# Side-chain changes in a minibinder against a Sphingobium cupin

The target is a cupin domain-containing protein from an unclassified Sphingobium.

Target sequence: MADEPEGSTTLLLEATSSWNDVKYSAYPSGRPKLTTVRMTIPANSKLHWHKHLMPNAAYFVSGELKVEERETGRTATYHAGQAFAESIDNVHRGVTGKEPVVAIVAYAGAEGKALSVPSANEGVADD

Starting binder sequence: GERRVTIEVEESNDDGDVYQINVTEESDDEKIIYPPQIVNIDDQADLDALAFELRQYMVEFKDNPEALERFERLLRAVLERKRQ

The two are predicted to dock like this:
């Protein structure tokens, strides 16, 4: 019989720049406001082009998400058990395949700062 | 296929002061999800941010009268809430 449980810590993400190499320069000014959401993106869907005004990180609970940077067309793909750092002030989107995606996203924001800003006026409409 | 826009507002916590706004576009072969907007309706700064975002959605959907009307109604409700 085990006398004590063994704990562990596994590093999932440590970043000073985003998945697409956009450097983080500072947290937003103002009173900090942390927001953590559980986000579900249906299968065969696109999470519309948008950008963030603060550092944020996602951990993927299930599914597989392709993230895409609009300016360069650069992509990366993440699946359950992985985390990634999203870019600040840089337009990107997410694309799901045959499975829905569930992610936990933590935003290190500030009061009065929207979590995301849609970039529809400059979006690529062909997708 | 006809493109349908859905705008949903739902309580995001049990205290009744945080709401989530979800916007989607659907057609026969495409589903587009807009990043959700989170608002604490008792927080003036949150209401300011939401009003800004709703105006951006109105620009995005300027050619869709039905969606425009719904975003305008939400914006009016936000502005009324700001006045208490």

All structures and outcomes here are computed predictions, and none has been measured in an experiment.

## The binder's loop and pairing strand

Step 1. In the binder's loop, Q37 grazes target A114 and S116, while I38 has no lasting contact. Do Q37H and I38Q reduce binding to the target?

Prediction: Yes, they reduce it sharply. The variant cannot be placed on the target with confidence, and the sparse original contacts do not explain why. The starting binder remains the working design.

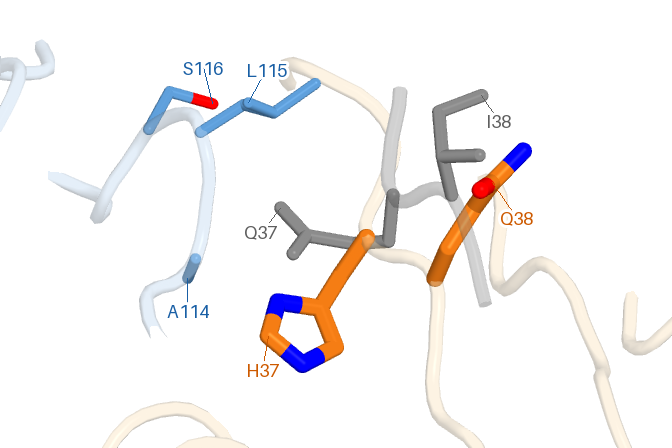
Q37H and I38Q near target A114, L115 and S116, with old side chains gray, new ones orange and target residues blue. These views use one predicted model apiece and draw its polar contacts as dashes; the description keeps to bonds found in a majority of the models.

Step 2. I'm deciding whether to order I38T, which alone replaces that largely unengaged loop isoleucine. Does it bind better or worse than the working design?

Prediction: Worse; binding drops, and the change is discarded. T38 just brushes target L115. The contacts offer no reason, though isoleucine might support the loop's shape.

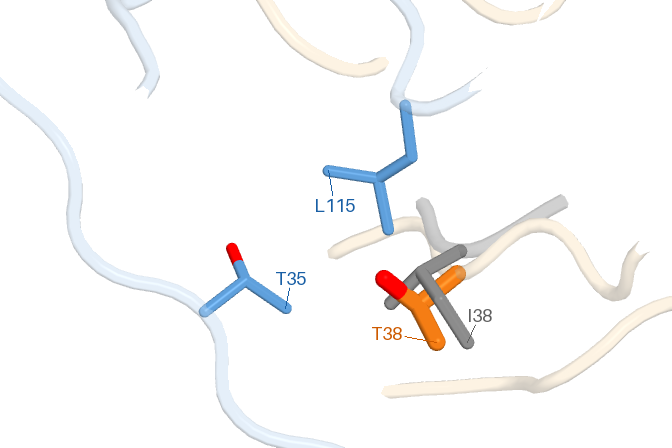
I38T with target T35 and L115.

Step 3. On the binder's third strand, K31 pairs backbones with target K46, and I32 rests on target H48. On its first helix, E53 meets target A114 and V59 has no regular partner. Could K31A, I32L, E53K and V59I cost the binder some grip?

Prediction: Yes, the grip loosens, so the working design stands. No reliable bound arrangement emerges, leaving the cause unresolved.

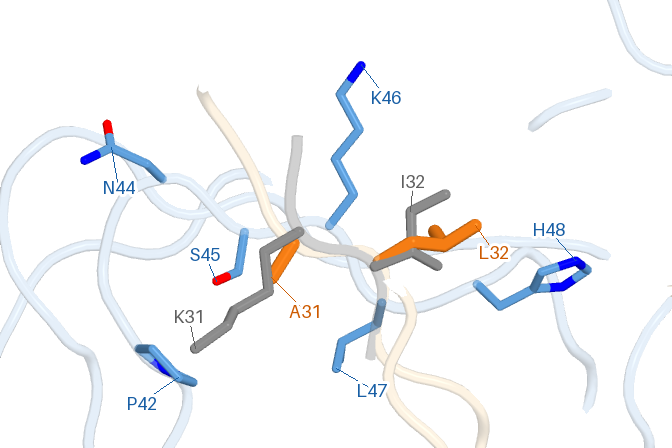
K31A and I32L beside target S45, K46, L47 and H48.

Step 4. Binder I33 lies against target P42 and L47 and makes backbone hydrogen bonds with K46 and H48. Binder E30 skims target K46, A45 meets target E111, and A49 meets target G112 and A114. Do E30K, I33P, A45V and A49D reduce binding?

Prediction: Yes, greatly, and they are dropped. The bound position becomes uncertain. I33P is a plausible cause because proline lacks the backbone NH used in strand pairing, but it is not tested alone.

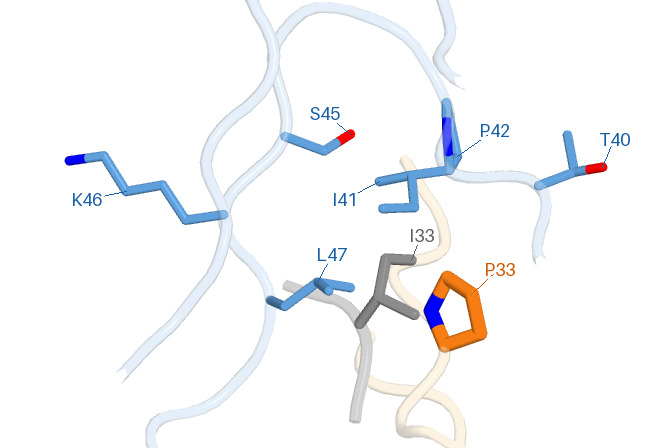
I33P near target P42, K46 and L47.

## The helix face and the strand beside it

Step 5. The binder's helix sets E53 against target A114 and E60 against target A120. Would an E53T, E60M variant bind better or worse than the working design?

Prediction: Better; binding improves, and this becomes the working design. T53 touches target P118, while M60 spreads over P118, S119 and A120. Removing charges from this largely nonpolar stretch probably helps, though neither change can take sole credit.

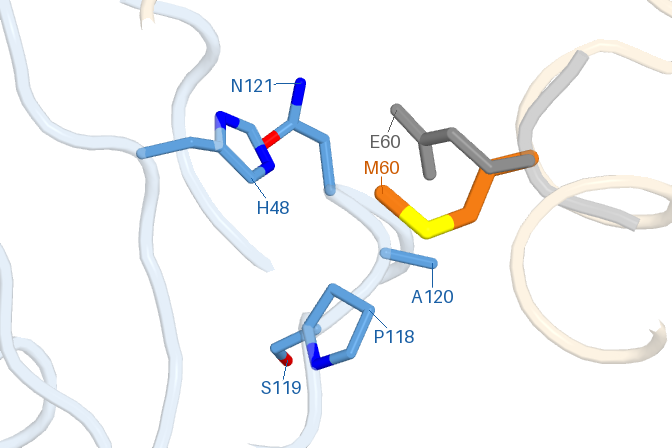
E60M with target P118, S119 and A120.

Step 6. Binder I32 and Y34 both lean on target H48, F52 on target V117, and T53 on target P118. Could I32K, Y34Q, F52D and T53Q weaken the grip?

Prediction: Yes, it loosens severely, and none is kept. K32, Q34 and Q53 retain their partners, but D52 leaves target V117 and binder A49 loses target A114. Less nonpolar packing is a likely reason.

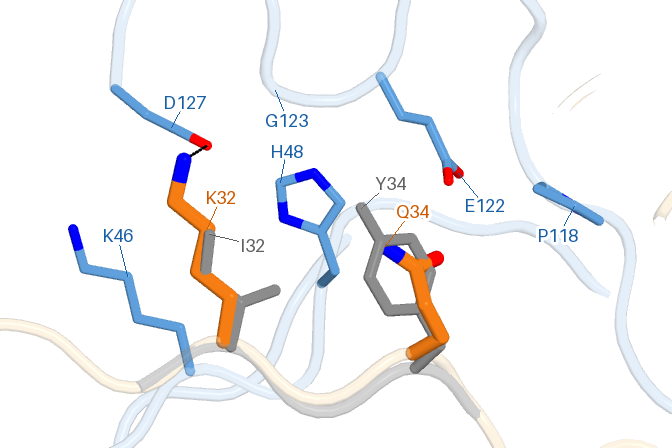
I32K and Y34Q around target K46, H48 and P118.

Step 7. Binder E30 now forms a salt bridge with target K46, and K31 touches target S45 while pairing with K46. Binder D43 bridges to target K33 but sits near the like-charged E111, and Y57 rests on target P118. Do E30F, K31P, D43N and Y57F reduce binding?

Prediction: No, binding roughly holds, and the working design stays. F30 lies along target K46, P31 and F57 preserve their predecessors' contacts, and N43 only grazes target E111. New packing and reduced repulsion may offset the lost salt bridges. Position 31 probably pairs through its carbonyl, which proline retains.

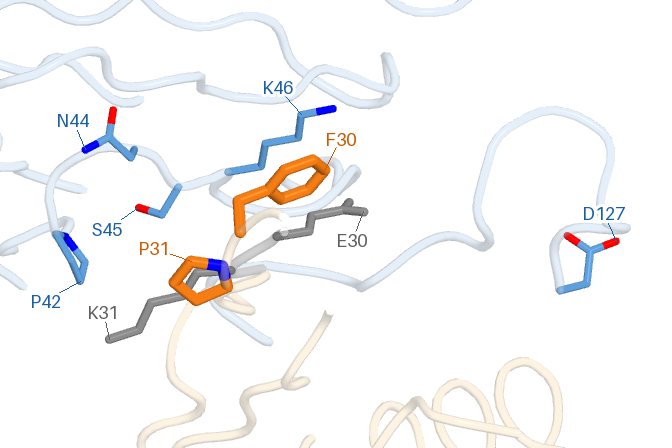
E30F and K31P beside target N44, S45 and K46.

Step 8. Binder E30 has its salt bridge to target K46, and loop residue P36 lightly touches target M39 and S116. Is an E30V, P36V variant a better or worse binder to order?

Prediction: Much worse, so it is set aside. V30 merely brushes target N44, and V36 has no stable contact. Binder P35 also loses target L47, and D43 its bridge to target K33. Valine may be too short to pack on K46 as phenylalanine does, or the loop may need proline's rigidity.

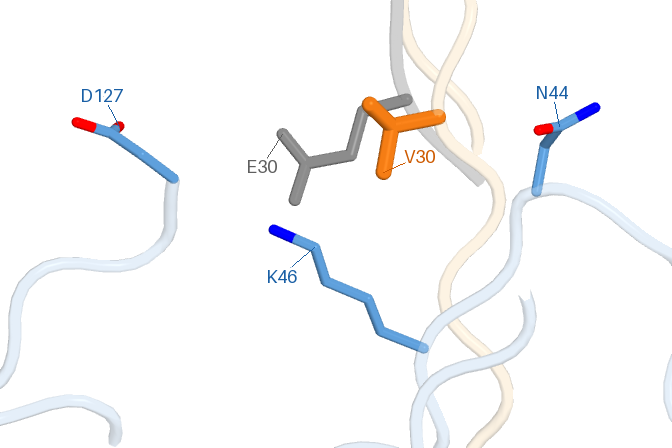
E30V near target N44 and K46.

Step 9. Binder Y34 contacts target H48, D43 bridges to target K33, and the helix residues A45 and F52 meet target E111 and V117, respectively. Could Y34F, D43E, A45V and F52M cost some grip?

Prediction: No, the grip stays about as before, and the working design is retained. F34 keeps target H48, and V45 reaches target G112 as well as E111. E43 and M52 disengage, and binder A49 loses target A114. These contacts are apparently dispensable here, or offset by the added packing.

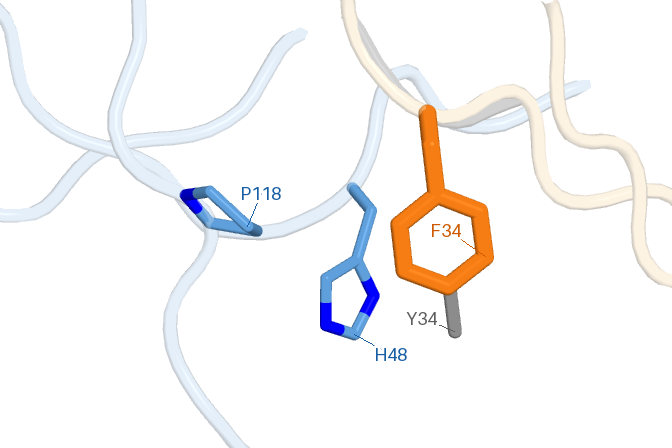
Y34F with target H48 and P118.

Step 10. Binder K31 adjoins target S45 and K46, Y34 rests on target H48, I38 grazes target L115, and A49 sits against target A114. Do K31M, Y34W, I38T and A49E reduce binding?

Prediction: Yes, they reduce it and are rejected. M31 adds target P42 and a backbone bond to N44, while W34 and binder P35 reach target P118. However, T38 disengages and E49 only skims target G112 and A114. Binder P35, D43 and M60 lose target L47, K33 and P118, respectively. I38T, unfavorable alone, may contribute, as may a bulky charge at 49.

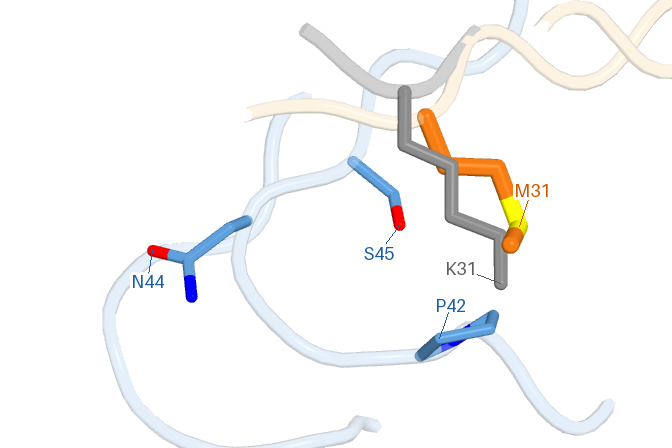
K31M near target P42, N44 and S45.

## Around the target's C-terminal loop

Step 11. Q56, on the binder's helix, lightly touches target V117 and P118. Does Q56M bind better or worse than the working design?

Prediction: Worse; binding falls, so glutamine stays. M56 only brushes target P118. Glutamine's amide may offer hydrogen bonding that methionine cannot replace.

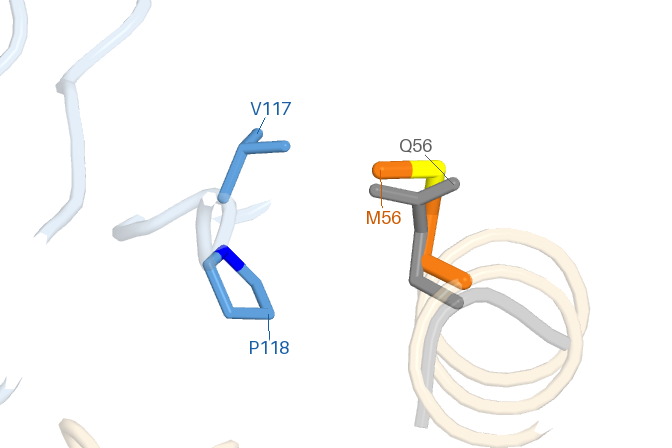
Q56M with target V117 and P118.

Step 12. Binder M60 covers target P118, S119 and A120. Could M60K loosen the grip?

Prediction: Yes, drastically, so methionine stays. K60 makes only glancing contact with target H48 and A120. Lysine's charge likely favors water over this patch, consistent with the gain when glutamate is replaced here in step 5.

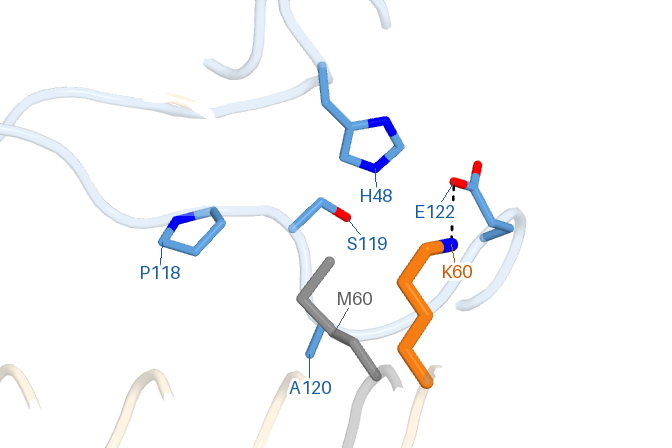
M60K near target H48, P118, S119 and A120.

Step 13. Binder I32 and Y34 lie against target H48, while D43 and D46 both form salt bridges with target K33. Do I32R, Y34F, D43E and D46S reduce binding?

Prediction: Yes, by a wide margin, and all are discarded. R32 keeps target H48 but approaches the positive R93, and S46 gives up its salt bridge. E43 keeps its bridge, F34 and binder Q56 pack against target P118, and binder P35 loses target L47. Since Y34F and D43E are tolerated in step 9, suspicion falls on I32R and D46S.

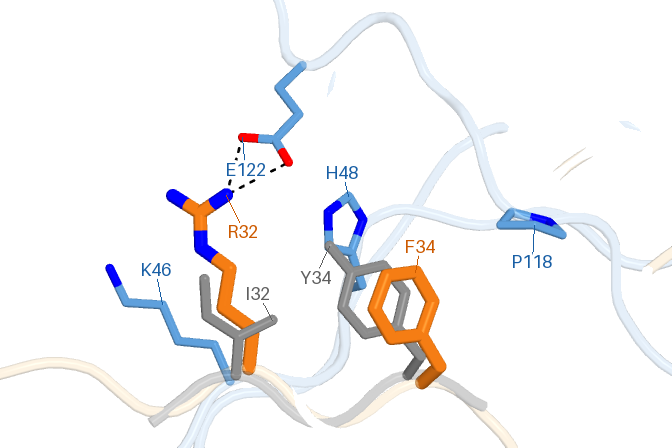
I32R and Y34F around target K46, H48 and P118.

Step 14. Binder T53 touches target P118. If I order T53I, should I expect better or worse binding?

Prediction: Better, and T53I enters the working design. I53 spans target A114, V117 and P118. Binder K31 gains target P42, although D43 loses its bridge to target K33. The larger hydrophobic side chain probably fills this nonpolar patch more completely.

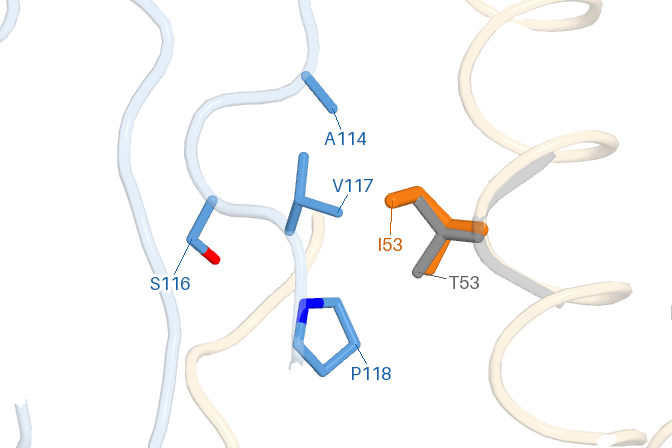
T53I with target A114, V117 and P118.

Step 15. Binder K31 contacts target P42, S45 and K46, and Q37 hydrogen-bonds to the target's S116 backbone. Binder V59 has no regular partner, while M60 covers target P118 to A120. Could K31R, Q37N, V59E and M60I cost some grip?

Prediction: No, the grip tightens, and all four carry forward. R31 trades target P42 for a hydrogen bond to S45, N37 bonds to the target backbone at L115 and S116, E59 reaches target A120, and I60 preserves methionine's coverage. Binder F52 packs on target V117, and Q56 swaps a backbone bond to target P118 for packing. Binder P35 loses target S116, and I53 loses target P118. The new hydrogen bonds may explain the gain, but no change is isolated.

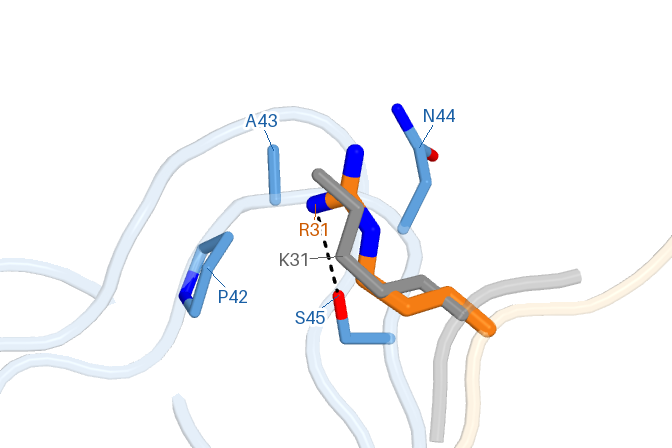
K31R beside target P42, N44 and S45.

## The strand core and nearby surfaces

Step 16. Binder I32 meets target H48, I33 packs against target P42 and L47, P35 meets target L47 and H50, and N37 bonds to the target backbone. Do I32D, I33Y, P35E and N37I reduce binding?

Prediction: Yes, steeply, so the working design stands. D32 hydrogen-bonds to target H48, E35 to target H50 and Y107, and binder R31 to target A43. Binder I53 regains target P118. But Y33 shifts from target L47 to S45, I37 disengages, and binder E30 loses its salt bridge. The new polar contacts probably cannot repay these losses and the cost of burying charges.

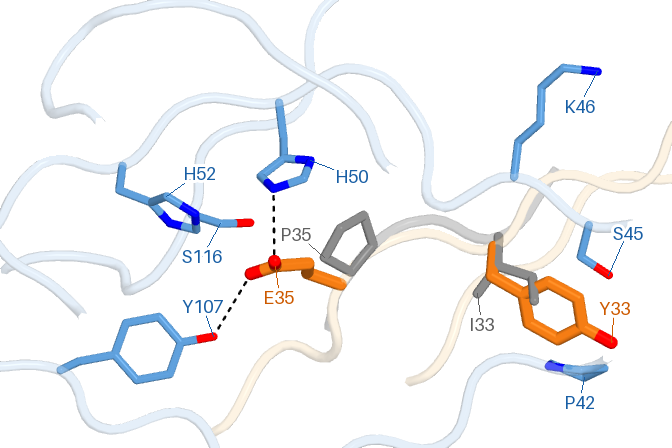
I33Y and P35E near target P42, S45, H50 and Y107.

Step 17. Binder D14 is in a loop without lasting target contact, while I33 packs against target P42 and L47 within the strand pairing. Does a D14V, I33V variant bind better or worse?

Prediction: Worse, and it is not adopted. V33 keeps the same partners, V14 remains unengaged, and binder P35 regains target S116. The contacts do not explain the drop, though the smaller V33 may fit less snugly.

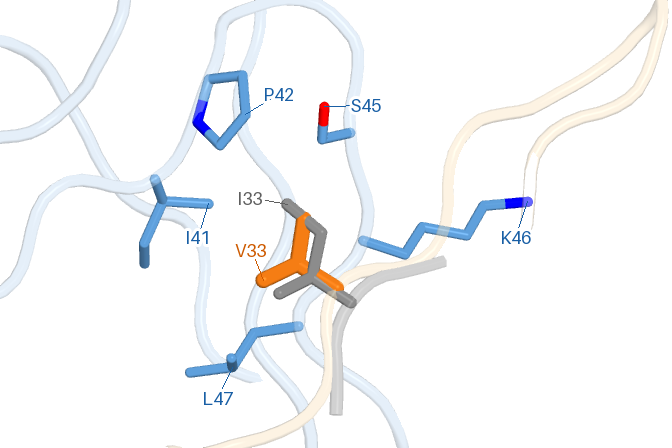
I33V with target P42, K46 and L47.

Step 18. Binder F52 rests on target V117, while E66, on the second helix, has no consistent contact. Could F52D and E66A weaken the grip?

Prediction: Yes, it loosens greatly, and both are dropped. Neither new residue engages the target. Binder A49 loses target A114 and D42 nears the like-charged target E111, although binder D46 gains a bond to target G112. Methionine at 52 also loses V117 yet is tolerated, so aspartate's charge is the likelier problem.

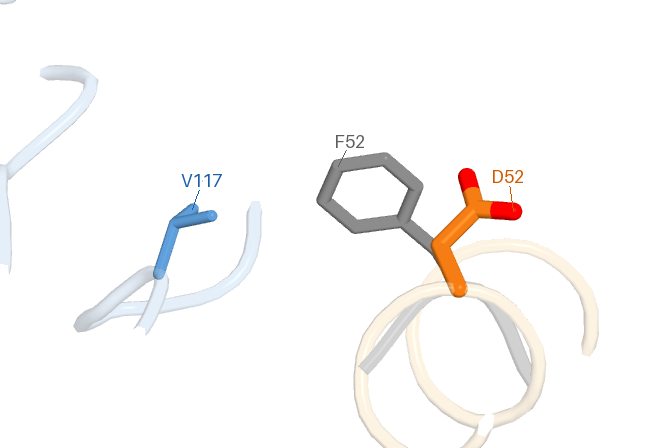
F52D near target V117.

## What the target wants from a binder

The best design comes from step 15 and is predicted to bind far better than the start, with a confidently modelled interface.

Final sequence: GERRVTIEVEESNDDGDVYQINVTEESDDERIIYPPNIVNIDDQADLDALAFILRQYMEIFKDNPEALERFERLLRAVLERKRQ

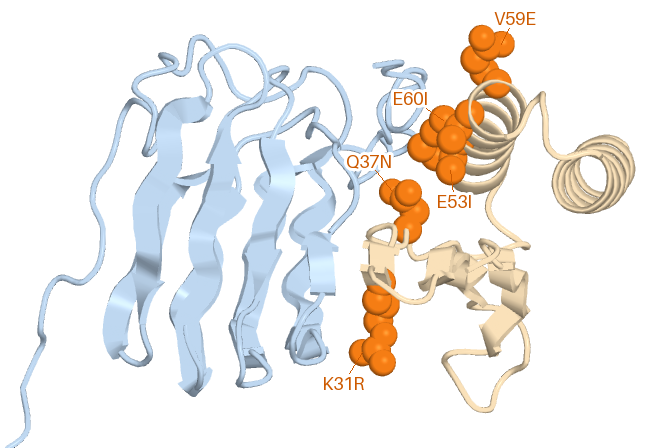
The final complex, with the target pale blue, the binder pale orange and side chains that differ from the start as orange spheres.

The predictions favor a binder strand paired with target K46 and H48. Binder I33 sits against target P42 and L47, I32 and an aromatic residue at 34 flank target H48, and P35 meets target L47 and H50. They also favor nonpolar helix residues along target A114 to A120: small at 49, large at 52, and isoleucine at 53, with isoleucine or methionine at 60 and an aromatic ring at 57.

Polar groups suit selected sites. The best design uses R31 at target S45, N37 along the target's L115 and S116 backbone, and salt bridges from E30 to target K46 and from D46 to target K33.

The clearest single changes to avoid are M60K, Q56M and I38T. Charges at binder positions 32, 49 and 52, and replacements of I33, P35 or P36, also accompany weaker predicted binding, though only ever alongside other changes.